Reading the interface between a minibinder and an auxin-responsive protein

The starting design is a helical minibinder of 77 residues that lays its second helix across strands and loops of its target, an auxin-responsive protein from flowering plants.

Target: MKPPVRTYTKVQKQGSVGRSIDVTGFRDYHELRSAIACMFGLQGKLEHPGSSDWKLVYVDYENDVLLVGDDPWEEFINCVRCIRILSPSEVQQMSENGMHVLNDCIQAA

Starting design: MYEHLIGYVKKELKKIMSENAKDPRIIRLKFNNLARRVRVELREKLGASEEEVKKFNEILKRIFQEALDEQKAKEAQ

Predicted structure:
Amino acid sequence: MKPPVRTYTKVQKQGSVGRSIDVTGFRDYHELRSAIACMFGLQGKLEHPGSSDWKLVYVDYENDVLLVGDDPWEEFINCVRCIRILSPSEVQQMSENGMHVLNDCIQAA
Amino acid sequence: MYEHLIGYVKKELKKIMSENAKDPRIIRLKFNNLARRVRVELREKLGASEEEVKKFNEILKRIFQEALDEQKAKEAQ
């Protein structure tokens, strides 16, 4: 099956107006994380995933939720459907009832 | 069918769980990344149909749940 044609990827954060970005306009995950942090006023919270309780996840075209940064960059840009910024409290609630957070992201795509 | 992939997934899942033992949310996300890579291999290297990929994905979900259940049972002892 061929990848679907798309021009932009939505980035969402609870309580904020969503943004659209072209992930192919970035060279790597560091540039992506920095741009998203700037767009949402989260400078310092997304750039170093191991040092922060904020998480950046994405939904792929099979509706799975995946961690941003865990795959080779080229695989990521070919399968990302939408990106979701999760605050520490949302990550904690994801453990307990995380399907509602995932469902919101899937519906937005 | 695809037994080599089932063995591979079980081995990699044990690694993920060992490396992230205190964060079940991260284990779930990392397994989802592993499962996606396996589905790509099924399609691109093994020529699996979308129906076969869907069936295998249900097997992957079962593998993950069984591993979680086994870990919970061991911790309860």

Toward one end of that helix, binder Arg25, Ile26 and Leu29 rest on target residues including Val91, Lys55 and Val65. In the middle, binder Asn32 and Asn33 hydrogen-bond to the target's backbone. Binder Lys30, Arg36, Arg37, Arg39 and Arg43 form salt bridges with the target's acidic side chains.

All structures and effects on binding here are computed, not measured. Each trial swaps binder residues in the best design so far and is compared with that design.

What happens when arginine 36 goes to glutamate, and arginines 39 and 43 to lysine?

Result: The variant is predicted to bind worse and has no reliable placement. Arg36 pairs with target Asp71 and Glu75, which would probably repel a glutamate. The lysines keep their charge but have less reach toward target Glu62 and Asp64. Any of the swaps could contribute.

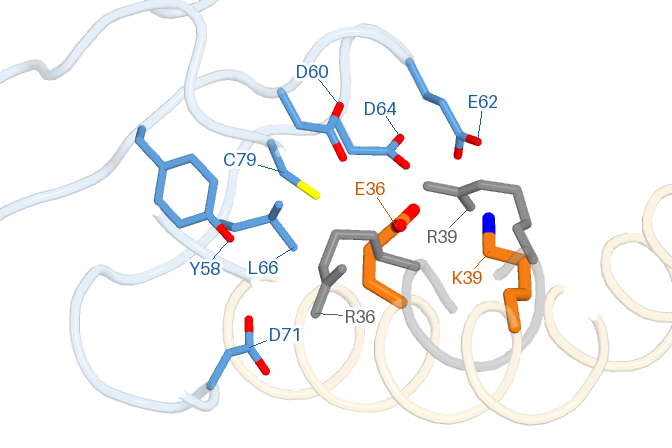
Arginine 36 to glutamate and arginine 39 to lysine near target Glu62, Asp64 and Asp71, with old side chains gray, new ones orange and target residues blue. In every panel, a dashed line is a polar contact in that particular model; a bond that most other predictions lack is treated as absent in the text.

Does swapping phenylalanine 56 to methionine, in the third helix, matter?

Result: The swap is predicted to be neutral and is not kept. Neither side chain has a steady contact with the target.

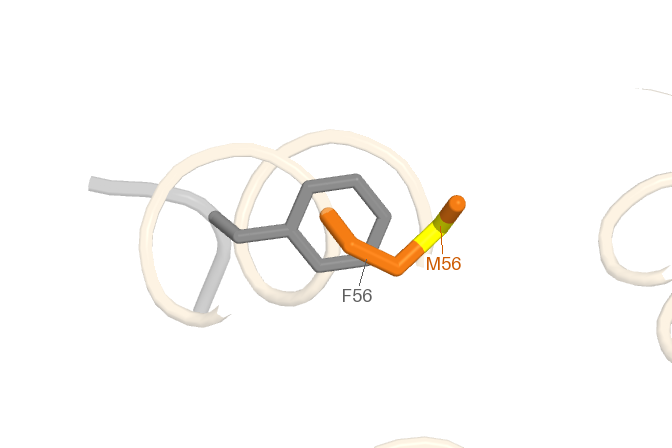
Phenylalanine 56 to methionine, with no target residue close enough to draw.

How does arginine 25 to glutamine fare?

Result: The calculation favors it, and it joins the best design so far. Arg25 lies against target Val91 and Met94, while Gln25 lies against Val91 and Ser95. Since the arginine has no salt bridge here, a shorter, uncharged side chain may suit this patch better.

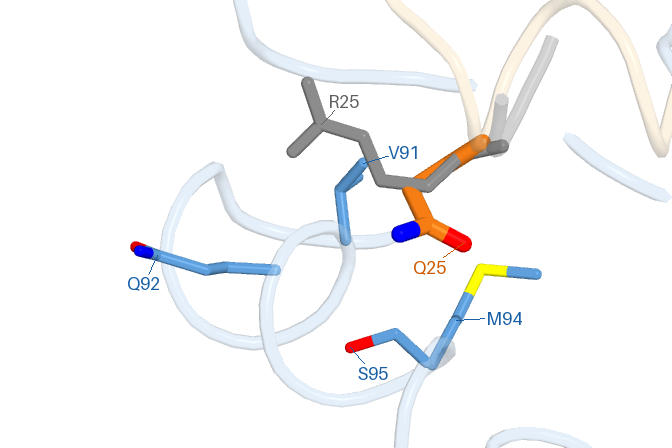
Arginine 25 to glutamine beside target Val91, Met94 and Ser95.

What about arginine 37 to tyrosine with arginine 39 to histidine?

Result: The predicted loss is large, with no dependable pose. Arg37 pairs with target Asp71, and Arg39 with Glu62 and Asp64. Largely uncharged rings are probably poor substitutes among these acids.

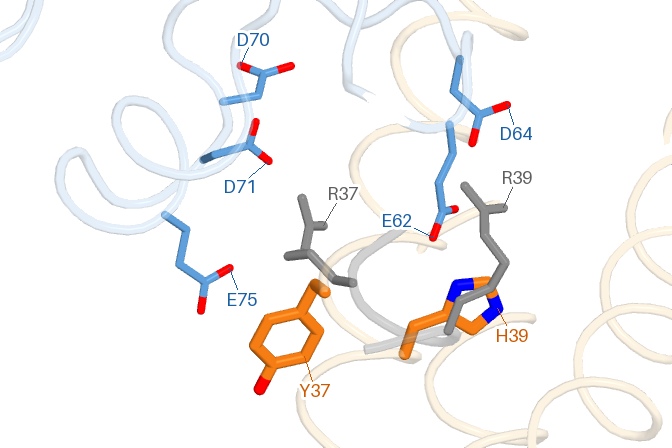
Arginine 37 to tyrosine and arginine 39 to histidine near target Glu62, Asp64 and Asp71.

And arginine 36 to tyrosine with arginine 43 to methionine?

Result: This pair is strongly disfavored, and its placement is uncertain. Tyrosine might cover target Leu66 and Cys79 as Arg36 does, but it cannot form salt bridges with Asp71 and Glu75. Methionine likewise offers target Glu62 no charge.

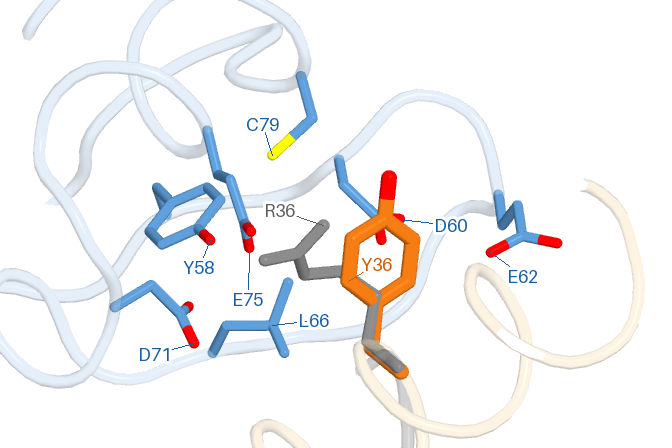
Arginine 36 to tyrosine, laid onto the earlier pose near target Leu66, Asp71 and Glu75.

What if glutamine 25 returns to arginine while arginine 39 goes to glutamate?

Result: The variant is predicted to bind far worse and finds no settled pose. Besides undoing the glutamine swap, it puts an acid where Arg39 meets target Glu62 and Asp64, so repulsion is a likely factor.

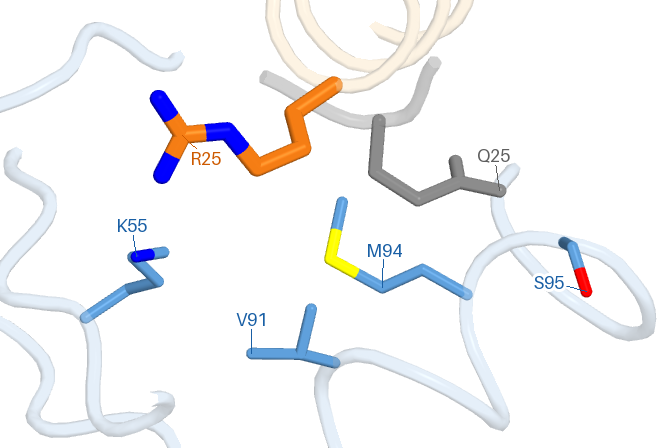
Glutamine 25 to arginine near target Val91, Met94 and Ser95.

Does asparagine 57 to threonine, in the third helix, make a difference?

Result: The calculation sees about the same binding, so the swap is set aside. Neither residue engages the target steadily.

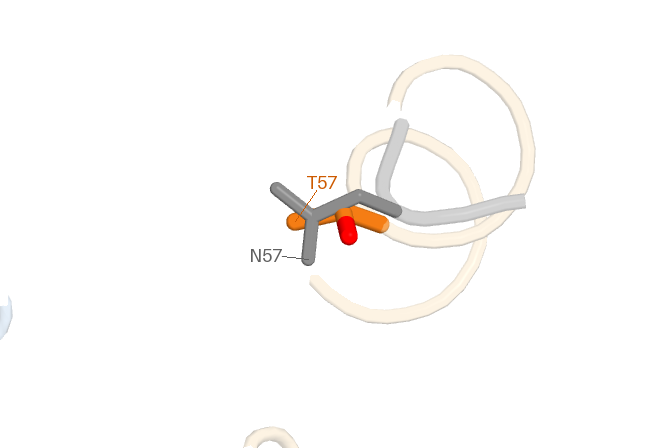
Asparagine 57 to threonine, with no target residue within drawing range.

How does the design respond to arginine 36 to lysine with arginine 39 to leucine?

Result: The pair is predicted to be deleterious. Lys36 still touches target Leu66, but pairs with Asp60 in place of Asp71 and Glu75. Leu39 has no lasting contact, and binder Arg43 also loses target Glu62. The thinner charge network plausibly explains the loss.

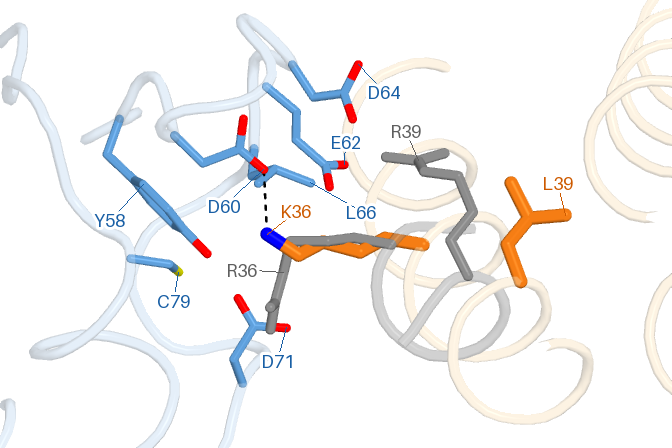
Arginine 36 to lysine and arginine 39 to leucine near target Asp60, Glu62, Asp64 and Leu66.

What comes of combining histidine 4 to phenylalanine, arginine 28 to glutamine and asparagine 57 to threonine?

Result: There is a predicted gain, and all three are carried forward. Position 4, in the first helix, and position 57 have no steady target contact before or after. Gln28 grazes target Glu96, where Arg28 had no partner, and binder Gln25 gains a hydrogen bond to the backbone of target Gln92. Thr57 alone was neutral, which points toward the other swaps without separating them.

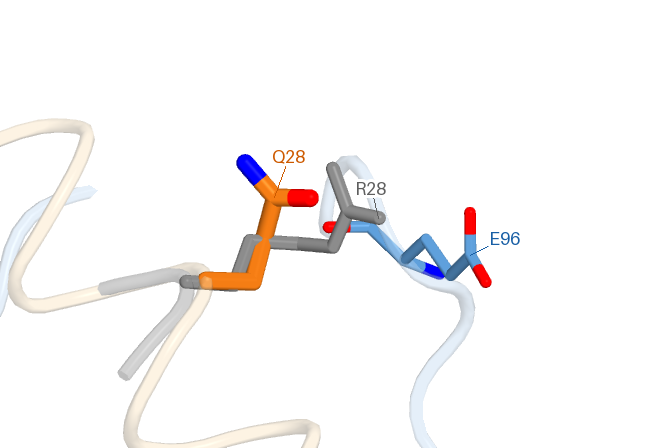
Arginine 28 to glutamine beside target Glu96.

What follows from isoleucine 26 to tyrosine with arginine 39 to glutamate?

Result: The variant is far inferior by the score and cannot be placed with confidence. Ile26 sits against target Lys55 and Val91, where a ring may be too bulky. However, Glu39 again brings a negative charge toward target Glu62 and Asp64, so the tyrosine's own effect is unknown.

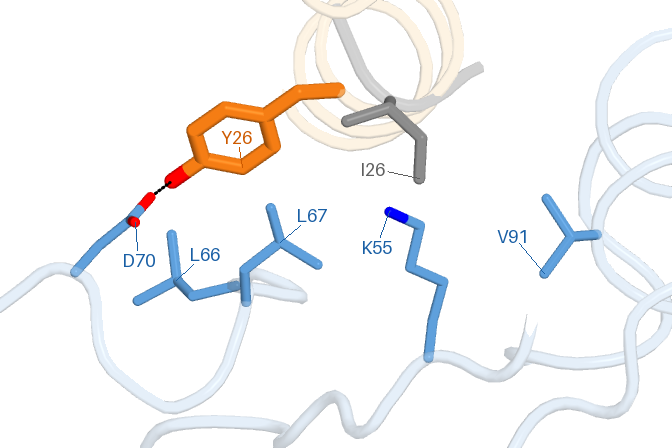
Isoleucine 26 to tyrosine near target Lys55, Leu67 and Val91.

How do valine 40 to lysine and glutamate 44 to arginine fare together?

Result: They are predicted to bind better, and both are kept. Neither original residue holds a target contact. Lys40 just reaches target Glu75, while Arg44 remains unpartnered. Elsewhere, binder Arg36 gains a hydrogen bond to target Tyr58 and Ile26 meets target Leu67, although Gln25 and Asn33 lose hydrogen bonds to the target's backbone and Leu29 leaves target Met94. Added positive charge facing an acidic surface may account for the gain.

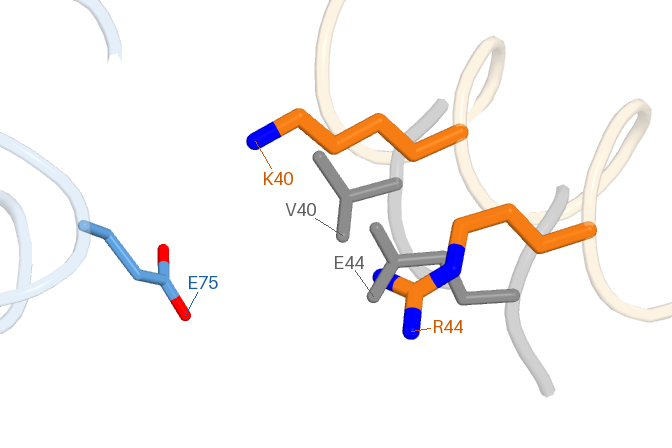
Valine 40 to lysine and glutamate 44 to arginine, with target Glu75.

What about glutamine 25 to histidine with leucine 29 to lysine?

Result: The calculation strongly disfavors them and gives no trustworthy pose. In the best design so far, Gln25 hydrogen-bonds to target Ser95 and the backbone of Met94, while Leu29 nestles against target Val65, Leu67 and Met99. Burying a charge there is probably costly, and histidine may not reproduce the glutamine's bonds.

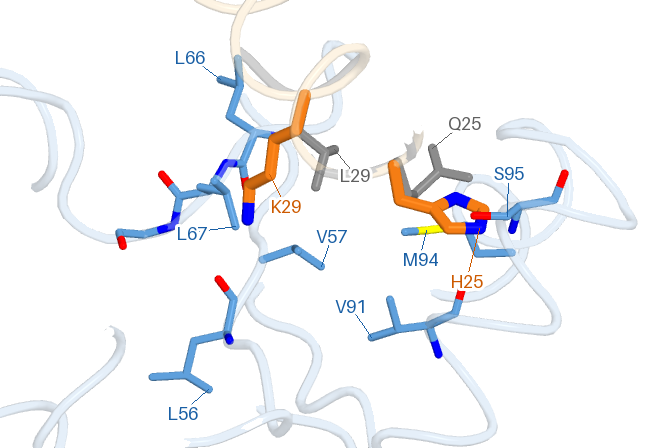
Glutamine 25 to histidine and leucine 29 to lysine, laid onto the earlier pose near target Leu67, Met94 and Ser95.

What do methionine 1 to glycine and, in the first helix, asparagine 20 to tyrosine do?

Result: The variant is superior by the score and becomes the best design so far. Neither position contacts the target steadily, before or after, and binder Asn33 stops touching target Leu66. The contacts do not explain this gain.

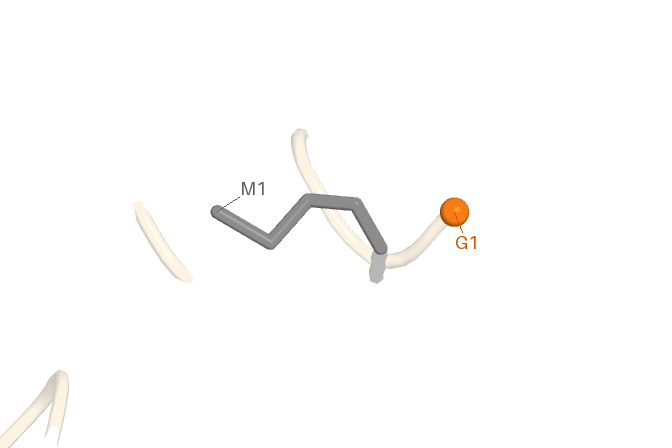
Methionine 1 to glycine, with no target residue near enough to show.

What happens with glutamine 25 to arginine and asparagine 32 to glutamine?

Result: A large loss is predicted, and the pose becomes uncertain. Asn32 hydrogen-bonds to the backbone of target Val65, and a longer side chain may misplace that amide. Arginine at 25, near target Val91, was already the less favored choice, so the cause may be shared.

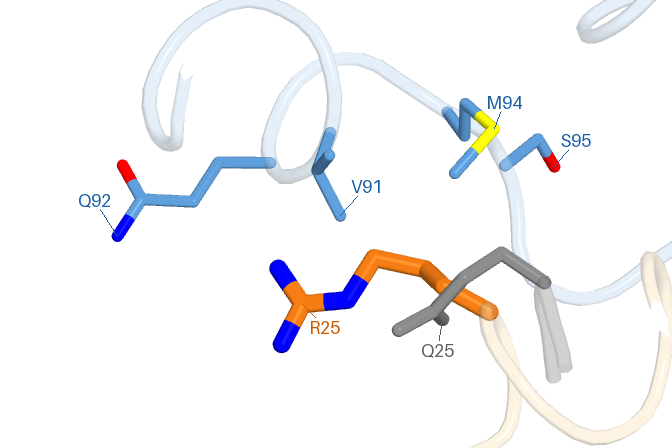
Glutamine 25 to arginine beside target Val91, Gln92 and Ser95.

What if lysine 40 returns to valine while lysine 61, in the third helix, goes to arginine?

Result: The design is predicted to bind much worse. Lys40 by now forms a salt bridge with target Glu75, which valine cannot make. Binder Arg36 also loses target Tyr58 and Asp71, and Leu29 loses Leu66, though Asn33 gains contacts. Position 61 has no steady partner either way, making Lys40 the likelier source of the difference.

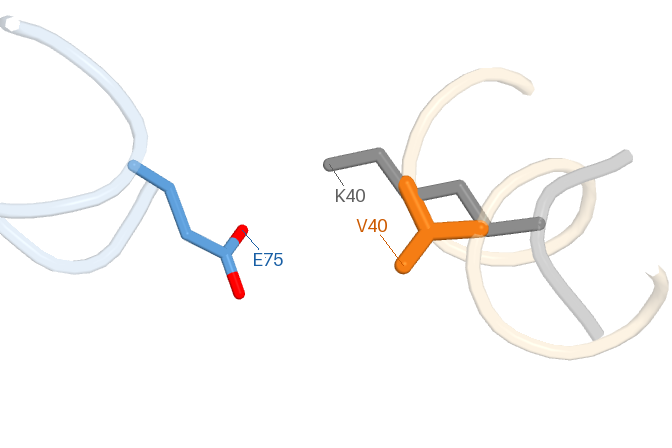
Lysine 40 to valine beside target Glu75.

How do glutamine 25 to alanine and leucine 29 to alanine fare?

Result: They are predicted to be strongly deleterious. Ala25 touches target Met94 in place of Val91 and Ser95. Ala29 keeps target Leu66 but loses Val65 and Leu67. Binder Asn32 and Asn33 pick up contacts, but these apparently cannot make up for the missing bulk.

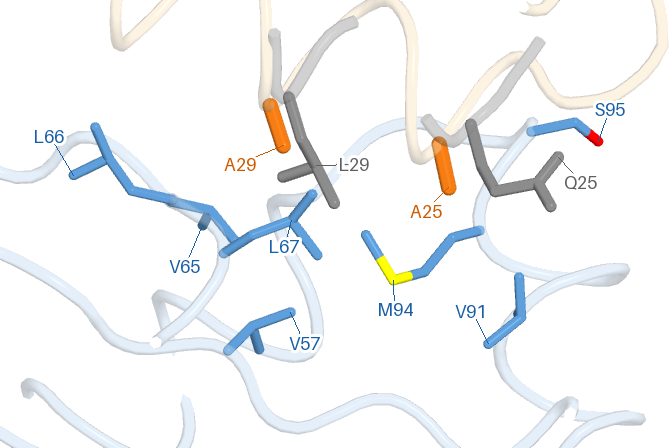
Glutamine 25 and leucine 29 to alanine near target Val65, Leu66, Leu67 and Val91.

What does arginine 39 to histidine do on its own?

Result: It brings a large predicted loss and no reliable pose. Histidine is shorter and mostly uncharged, so it probably cannot replace the salt bridges to target Glu62 and Asp64. Charge may not be the whole story, since the earlier variant with leucine here kept a pose.

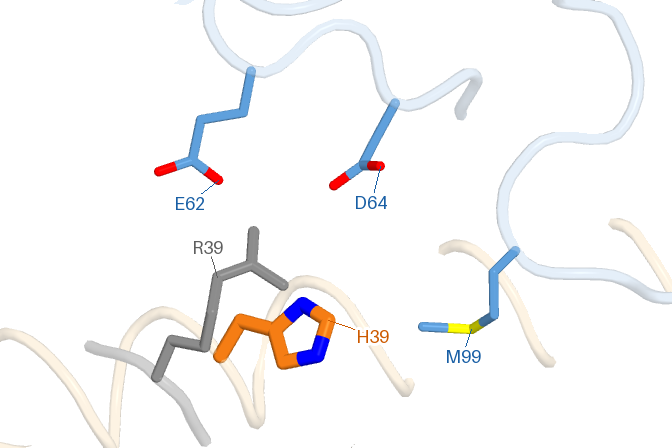
Arginine 39 to histidine near target Glu62 and Asp64.

And leucine 29 to isoleucine?

Result: The calculation disfavors it strongly. Both side chains touch target Val65, Leu66 and Leu67, so the contacts do not explain the loss. Isoleucine branches closer to the backbone, which may spoil the fit or strain the helix.

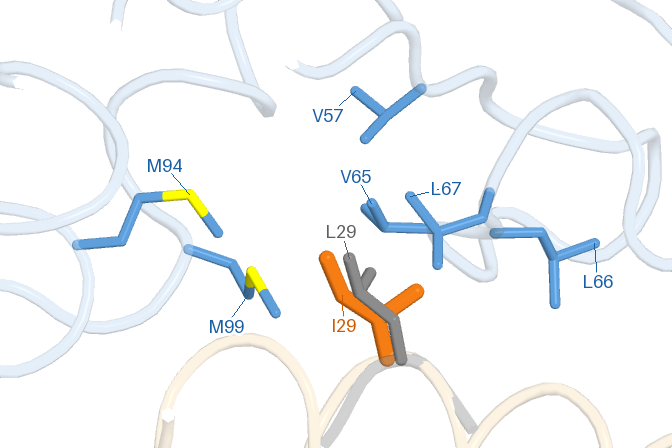
Leucine 29 to isoleucine against target Val65, Leu66 and Leu67.

What comes of tyrosine 2 to histidine, near the chain's start, with glutamate 41 to tyrosine, in the second helix?

Result: The pair is predicted to be neutral and is not kept. Neither position holds a target contact with either residue. Elsewhere, binder Gln25 trades target Ser95 for Gln92, Gln28 meets target Asn97, and Leu29 leaves target Leu66.

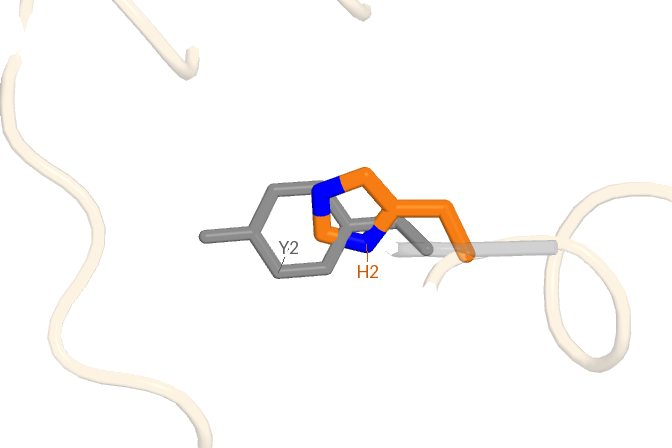
Tyrosine 2 to histidine, with no target residue close enough to draw.

The best design overall carries Gly1, Phe4, Tyr20, Gln25, Gln28, Lys40, Arg44 and Thr57. It is predicted to bind far better than the starting design, with a confidently modelled interface.

Final design: GYEFLIGYVKKELKKIMSEYAKDPQIIQLKFNNLARRVRKELRRKLGASEEEVKKFTEILKRIFQEALDEQKAKEAQ

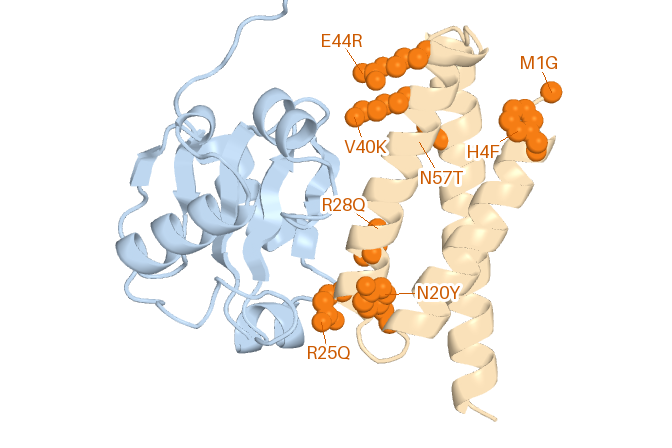
The final complex, with the target pale blue, the binder pale orange and side chains that differ from the start as orange spheres.

For this target, the predictions favor a helix with a snug, uncharged patch toward one end and long, positive side chains toward the other. At the patch, they prefer glutamine to arginine at binder position 25, beside target Val91 and Ser95, and leucine at 29, against target Val65, Leu66 and Leu67. Binder Ile26 rests on target Lys55, Lys30 pairs with Asp70, and Asn32 and Asn33 hydrogen-bond to the Val65 backbone and Asp71, respectively, though none of these positions is tested alone.

Along the acidic surface, the predictions favor arginine at binder positions 36 (target Asp60, Asp71 and Tyr58), 37 (Asp71), 39 (Glu62 and Asp64) and 43 (Glu62), with lysine at 40 (Glu75). The evidence is most direct for Arg39, as the others change only in combination. The calculations argue against acidic, uncharged or shorter replacements for these arginines, and against charging, shrinking or even reshaping Leu29.